User: The target is small ribosomal subunit protein uS15 from Thermomicrobium roseum.

Target sequence: MALYKAQKAAIIEQFRQHENDTGSTEVQVALLTERINILTEHLREHKHDYHSRRGLMKLVGQRRRLLRYLKRTDAQRYQALIQRLGLRG

Starting nanobody sequence: EVQLVESGGGVVQPGGSLRLSCAASGFTLSNHFMYWYRQAAGIERELIASIGPGGSTYYVDSVKGRFTISRDNSENTMYLQMNSLRAEDTGLYYCATLAYLRGAIRDVWGQGTLVTVSS

Modelled complex:
Amino acid sequence: MALYKAQKAAIIEQFRQHENDTGSTEVQVALLTERINILTEHLREHKHDYHSRRGLMKLVGQRRRLLRYLKRTDAQRYQALIQRLGLRG
Amino acid sequence: EVQLVESGGGVVQPGGSLRLSCAASGFTLSNHFMYWYRQAAGIERELIASIGPGGSTYYVDSVKGRFTISRDNSENTMYLQMNSLRAEDTGLYYCATLAYLRGAIRDVWGQGTLVTVSS
């Protein structure tokens, strides 16, 4: 079941690089960032939720790898993306 | 407890203005992507605007230049300033986000606020 299908579609529309893009680096990083922010906030209130913490660490690692790739291959897109998402890289 | 409460809807003439509010509780609004949707009678709910954690905004073409999304982090509230309103803007306006609820990330919707543009 898609638990956040409507809002996921909204992020895809906002960050797509072309009309049919559902998986570009920008889209993936934006989706990861929303999940990371939500889980980070949850864990401030539920510090001993080790299952969710493990999940968060995986998402952070995934985002880091994508951002490193984008920075290496297209610095201009990288800068635009981190500004749009409020990241400091 | 996560809640979104819209307000500010009403009846206006074409060309008029309204400001909608979306008060958030149970989470920090500035850490989330926040969305405005609208639903006209007999039509699926459609995205019209969003604001991201970094403050970047997005608008669909039909409202670009007329609607402005903003937020006040100290009030944990999002706004939609709607100018130059047209009859086709009539509908139920919802704010939305994602939140961690009952062990999963889930859609959160407000109750909606009605905007009627008529002469």

Reply: All structures and outcomes here are computed predictions rather than measurements.

User: With each chain numbered sequentially, does Asp107Ser in the binder's CDR3 leave binding intact?

Reply: Yes, and it is predicted to improve it. The aspartate rests against target Tyr4, whereas serine hydrogen-bonds to the target's Leu3 backbone and Gln7. A small, neutral hydroxyl group seems to suit these polar partners. Ser107 enters the baseline, the best design so far.

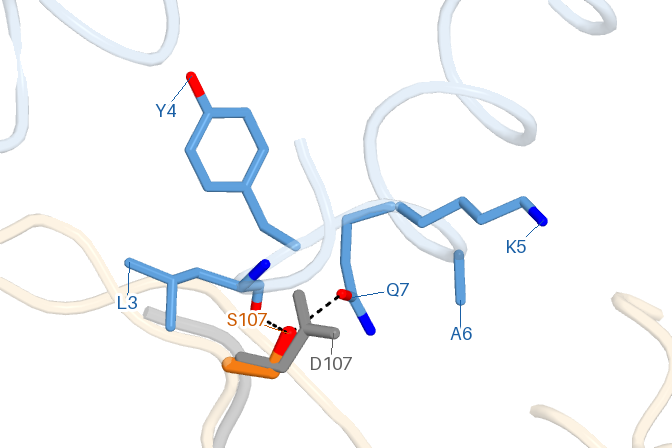
Asp107Ser near target Leu3, Tyr4 and Gln7, with the old side chain gray, the new one orange and target residues blue. These views use one predicted model apiece and draw its polar contacts as dashes; the text goes by what most predictions agree on, which may be fewer bonds.

User: Can you tell me whether Leu98Ala with Ser107Met, both in CDR3, improves or worsens binding?

Reply: The pair worsens predicted binding, so the baseline stands. Leucine nestles among target Tyr4, Gln7, Glu34 and Ile38, while alanine only grazes the last three. Methionine touches target Gln7 but gives up serine's hydrogen bonds. Either loss could be responsible.

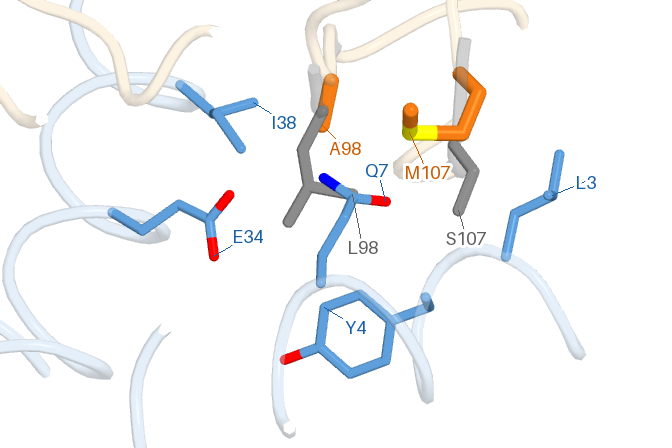
Leu98Ala and Ser107Met with target Leu3, Tyr4, Gln7, Glu34 and Ile38.

User: Could Ile105Gln in CDR3 give the binder a tighter hold?

Reply: No, the modelled hold is far looser, and Ile105 stays. Isoleucine lies against target Tyr4, Arg35 and Ile38, but glutamine keeps only Ile38. Binder His32 and Tyr37 also lose hydrogen bonds to the target. A polar amide is probably a poor match for the ring and hydrocarbon surfaces here.

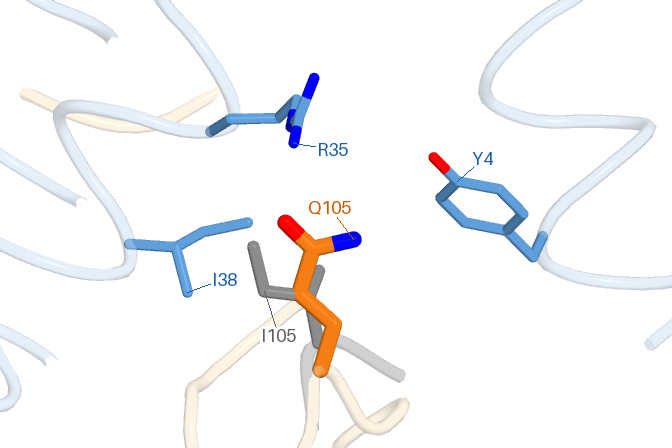
Ile105Gln beside target Tyr4, Arg35 and Ile38.

User: Does Thr28Val with Phe33Met, both in CDR1, compromise recognition of the target?

Reply: Yes, predicted recognition is severely compromised, and neither mutation is kept. Valine preserves position 28's backbone hydrogen bond to target Glu41. The phenylalanine ring spans target Ile11, Phe15, Glu34 and Leu85, whereas methionine retains only Glu34. Lost hydrophobic contact is a plausible cause, though this step cannot separate the two mutations.

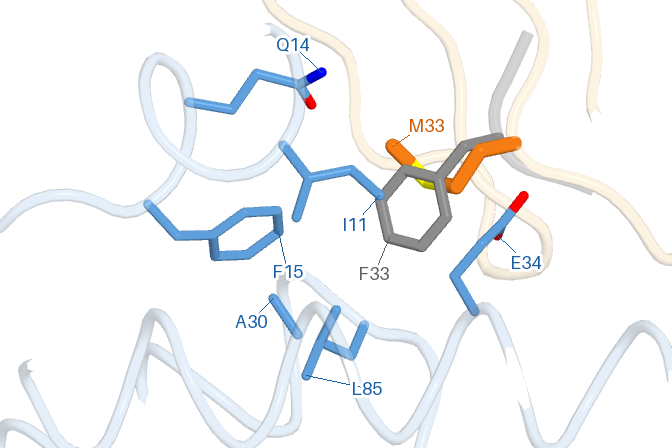
Phe33Met among target Ile11, Phe15, Glu34 and Leu85.

User: Does Thr28Arg in CDR1 leave binding intact?

Reply: No, it is expected to impair binding, so Thr28 remains. Both residues hydrogen-bond to target Glu41 through their backbone, and arginine gains no salt bridge despite its opposite charge. The contacts do not explain the decline.

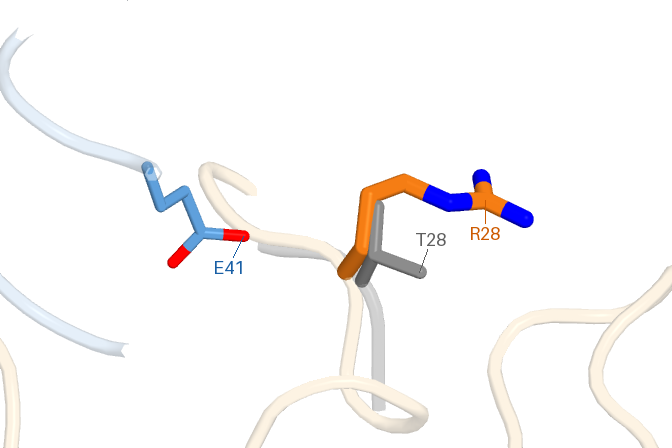
Thr28Arg next to target Glu41.

User: Does Leu98Ile in CDR3 improve or worsen binding?

Reply: It improves computed binding and joins the baseline. Both isomers contact target Tyr4, Gln7, Glu34 and Ile38, and binder His32 now also meets target Ile38. Branching closer to the backbone may fit this space better, though the nearly unchanged contacts leave that uncertain.

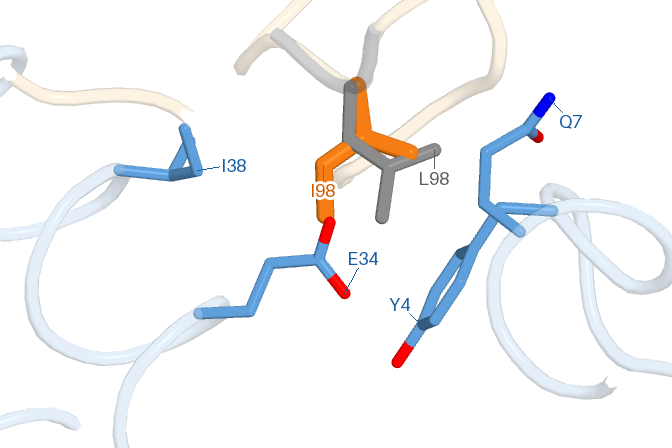
Leu98Ile among target Tyr4, Gln7, Glu34 and Ile38.

User: Could Ser56Thr in CDR2 with Tyr100Phe in CDR3 tighten the hold?

Reply: No, the predicted hold is looser, and both are dropped. Threonine keeps serine's hydrogen bond to the backbone of target Arg84 but no longer rests against that residue. Phenylalanine still touches target Leu39 and His42, yet lacks the hydroxyl that bonds to target Ser52. Binder His32 also leaves target Ile38. Either mutation could carry the cost.

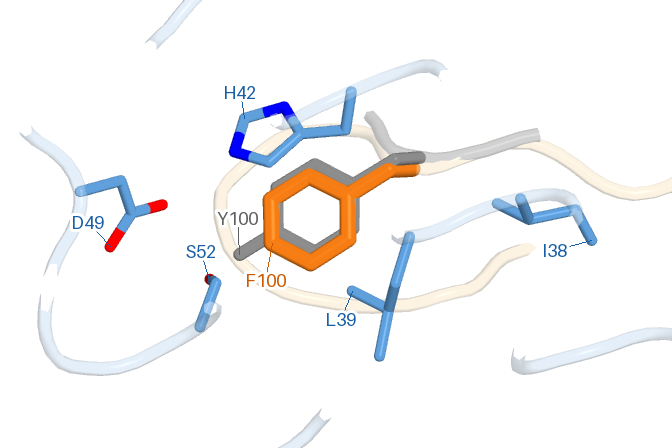
Tyr100Phe near target Leu39, His42 and Ser52.

User: Does Tyr58Phe in CDR2 compromise recognition?

Reply: Yes, modelled recognition suffers greatly, so Tyr58 stays. The ring still lies along target Glu13 and Gln14, but the hydrogen bond to Glu13 disappears, as does binder His32's contact with target Ile38. Since only a hydroxyl is removed, its bond to the glutamate appears important.

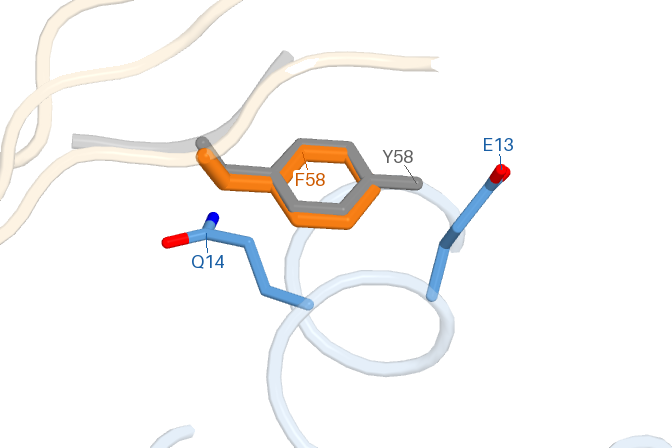
Tyr58Phe beside target Glu13 and Gln14.

User: Does Ile98Tyr in CDR3 leave binding intact?

Reply: No, it sharply impairs predicted binding, and the baseline keeps Ile98. Tyrosine contacts target Leu3, Tyr4 and Gln7 and hydrogen-bonds to the Leu3 backbone, but abandons Glu34 and Ile38. Binder Tyr37, Ile105 and Arg106 lose interactions too. The ring is probably too bulky for the space isoleucine fills.

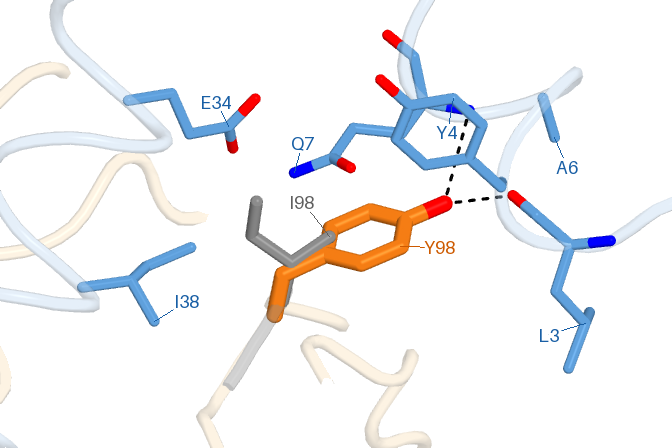
Ile98Tyr with target Leu3, Tyr4, Gln7, Glu34 and Ile38.

User: Can you tell me whether Gly52Leu with Pro53Ser, both in CDR2, improves or worsens binding?

Reply: Together they improve predicted binding, and both enter the baseline. Glycine has no stable target contact, while leucine reaches target Phe15. Proline only brushes target Asn37 and Leu85, while serine hydrogen-bonds to Asn37. Nearby, binder Phe33 trades target Phe15 and Leu85 for Thr33, and binder Asn31 loses its backbone bond to target Asn37. The new hydrophobic contact and hydrogen bond may both help, but neither mutation is tried alone.

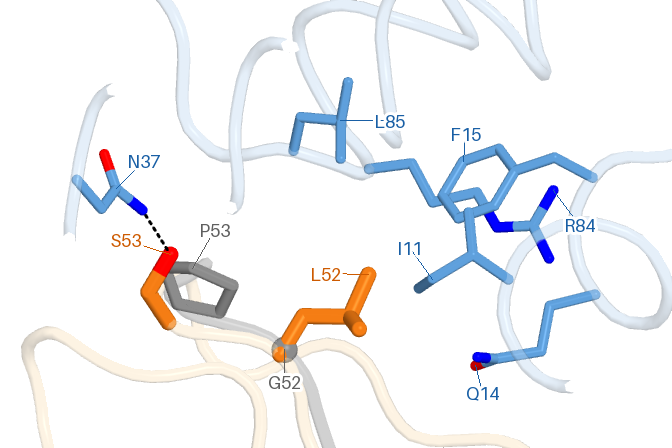
Gly52Leu and Pro53Ser near target Phe15, Asn37 and Leu85.

User: Could Tyr58Arg in CDR2 with Ser107Arg in CDR3 give a tighter hold?

Reply: No, a far looser hold is expected, and the pair is discarded. The variant cannot be placed reliably on the target, so its contacts are unknown. It removes the tyrosine that bonds to target Glu13 and the serine that bonds to target Leu3 and Gln7. A long, charged side chain may be unsuitable at either site.

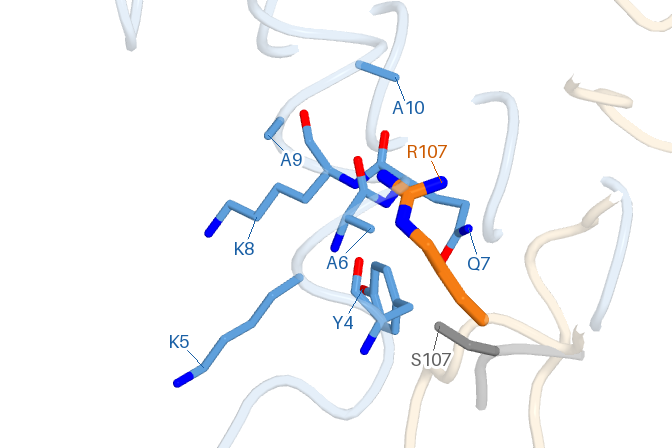
Ser107Arg laid onto the baseline's pose, near target Tyr4, Gln7 and Lys8.

User: Does Ala96Ile with Tyr100Phe, both in CDR3, compromise recognition?

Reply: Yes, computed recognition is compromised, so the baseline holds. Alanine skims target Gln7, and isoleucine finds no lasting partner. Phenylalanine again forfeits the bond to target Ser52, while binder Ser107 loses part of its hydrogen bonding. Both steps containing Tyr100Phe fare worse, which suggests the hydroxyl matters without isolating its effect.

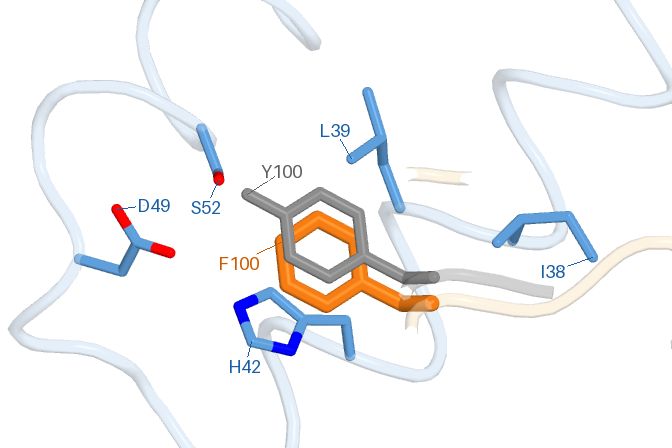
Tyr100Phe with target Leu39, His42, Asp49 and Ser52.

User: Does Tyr58Asn in CDR2 with Ala99Glu in CDR3 leave binding intact?

Reply: No, predicted binding is badly impaired, and neither is carried forward. No dependable arrangement of the complex emerges, so explanations are tentative. Asparagine may be too short to replace tyrosine against target Glu13 and Gln14, and glutamate puts a charge where alanine lightly touches the target's hydrophobic Ile38.

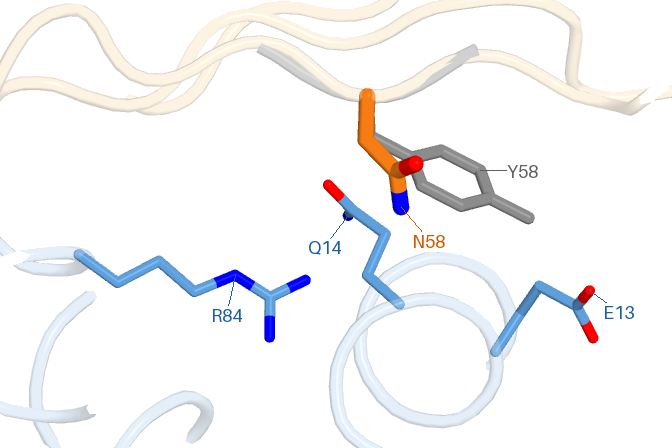
Tyr58Asn laid onto the baseline's pose, near target Glu13, Gln14 and Arg84.

User: Does Phe27Arg in CDR1 improve or worsen binding?

Reply: Neither; it looks neutral in the prediction, and Phe27 stays. Phenylalanine hardly reaches target Glu41, whereas arginine forms a salt bridge with it. However, binder Thr28 and Asn31 lose their hydrogen bonds to that same glutamate, so gain and loss may cancel.

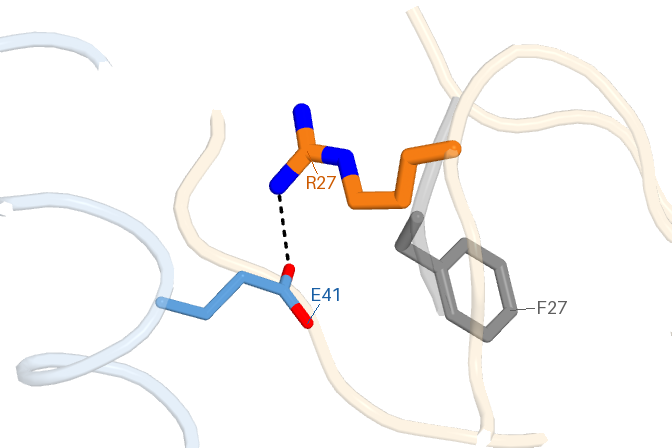
Phe27Arg next to target Glu41.

User: Could Asn31Asp in CDR1 give the binder a tighter hold?

Reply: No, the modelled hold stays similar, and the baseline is unchanged. Asparagine hydrogen-bonds to target Glu41. Aspartate instead forms a salt bridge with target Arg44, but brings its negative charge close to Glu41. The repulsion plausibly offsets the attraction.

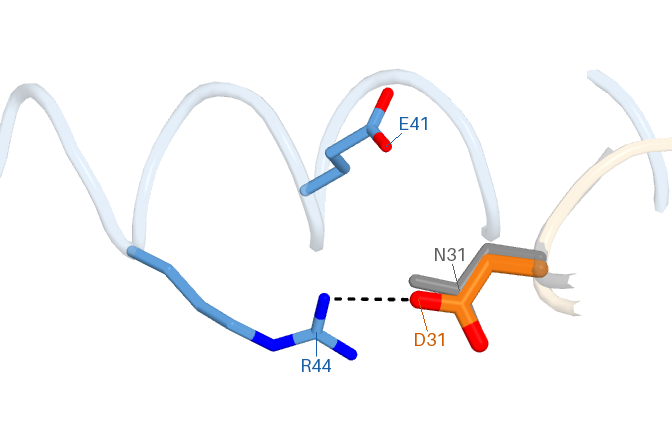
Asn31Asp with target Glu41 and Arg44.

User: Does Ile105Lys in CDR3 compromise recognition?

Reply: Yes, predicted recognition is far poorer, so Ile105 is retained. The variant's placement is too uncertain to assign contacts. Lysine would bring a positive charge to where isoleucine meets target Tyr4, Ile38 and the likewise positive Arg35. Together with the glutamine result, this suggests the site needs a hydrophobic side chain.

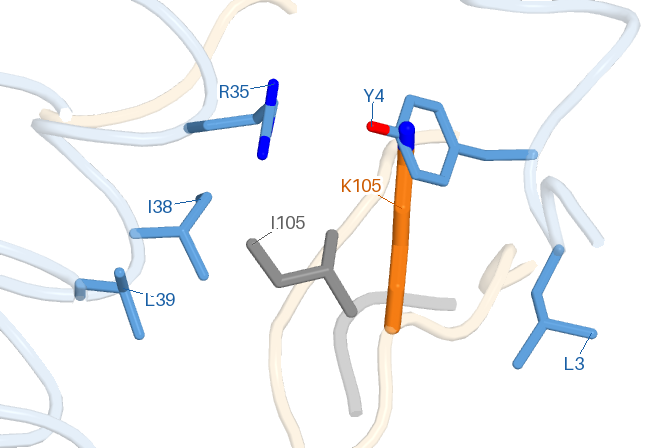
Ile105Lys laid onto the baseline's pose, near target Tyr4, Arg35 and Ile38.

User: Which design comes out best overall?

Reply: The one carrying Gly52Leu, Pro53Ser, Leu98Ile and Asp107Ser. It is predicted to bind far better than the starting nanobody, with a confidently modelled interface.

Its sequence: EVQLVESGGGVVQPGGSLRLSCAASGFTLSNHFMYWYRQAAGIERELIASILSGGSTYYVDSVKGRFTISRDNSENTMYLQMNSLRAEDTGLYYCATIAYLRGAIRSVWGQGTLVTVSS

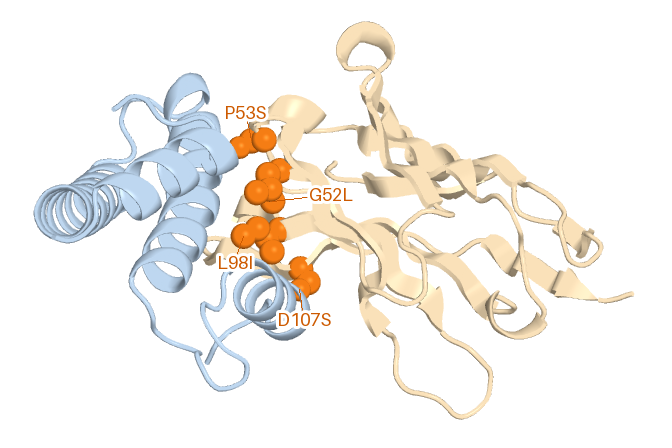
The final complex, with the target pale blue, the binder pale orange and side chains that differ from the start as orange spheres.

User: What does this target want from a binder?

Reply: The predictions favor medium-sized, branched hydrophobic side chains against target Tyr4 and Ile38, with isoleucine the best tried at binder positions 98 and 105. They also favor well-placed hydroxyls: binder Tyr58 for target Glu13, and binder Ser107 for target Leu3 and Gln7.

With less certainty, because the evidence comes from paired mutations, they favor binder Phe33 against target Ile11, binder Leu52 against target Phe15, binder Ser53 bonded to target Asn37, and binder Tyr100 bonded to target Ser52. The binder's framework residues Tyr37, Leu47 and Trp109 cover target Ala6 and Ala10, but no step varies them.

On the binder, the predictions argue against polar or charged residues at 105, a bulky ring at 98, removing the hydroxyl at 58 and arginine at 28. Shrinking 98 or lengthening 107 also looks risky. New salt bridges to target Glu41 or Arg44 bring no predicted gain when they come at the expense of existing hydrogen bonds.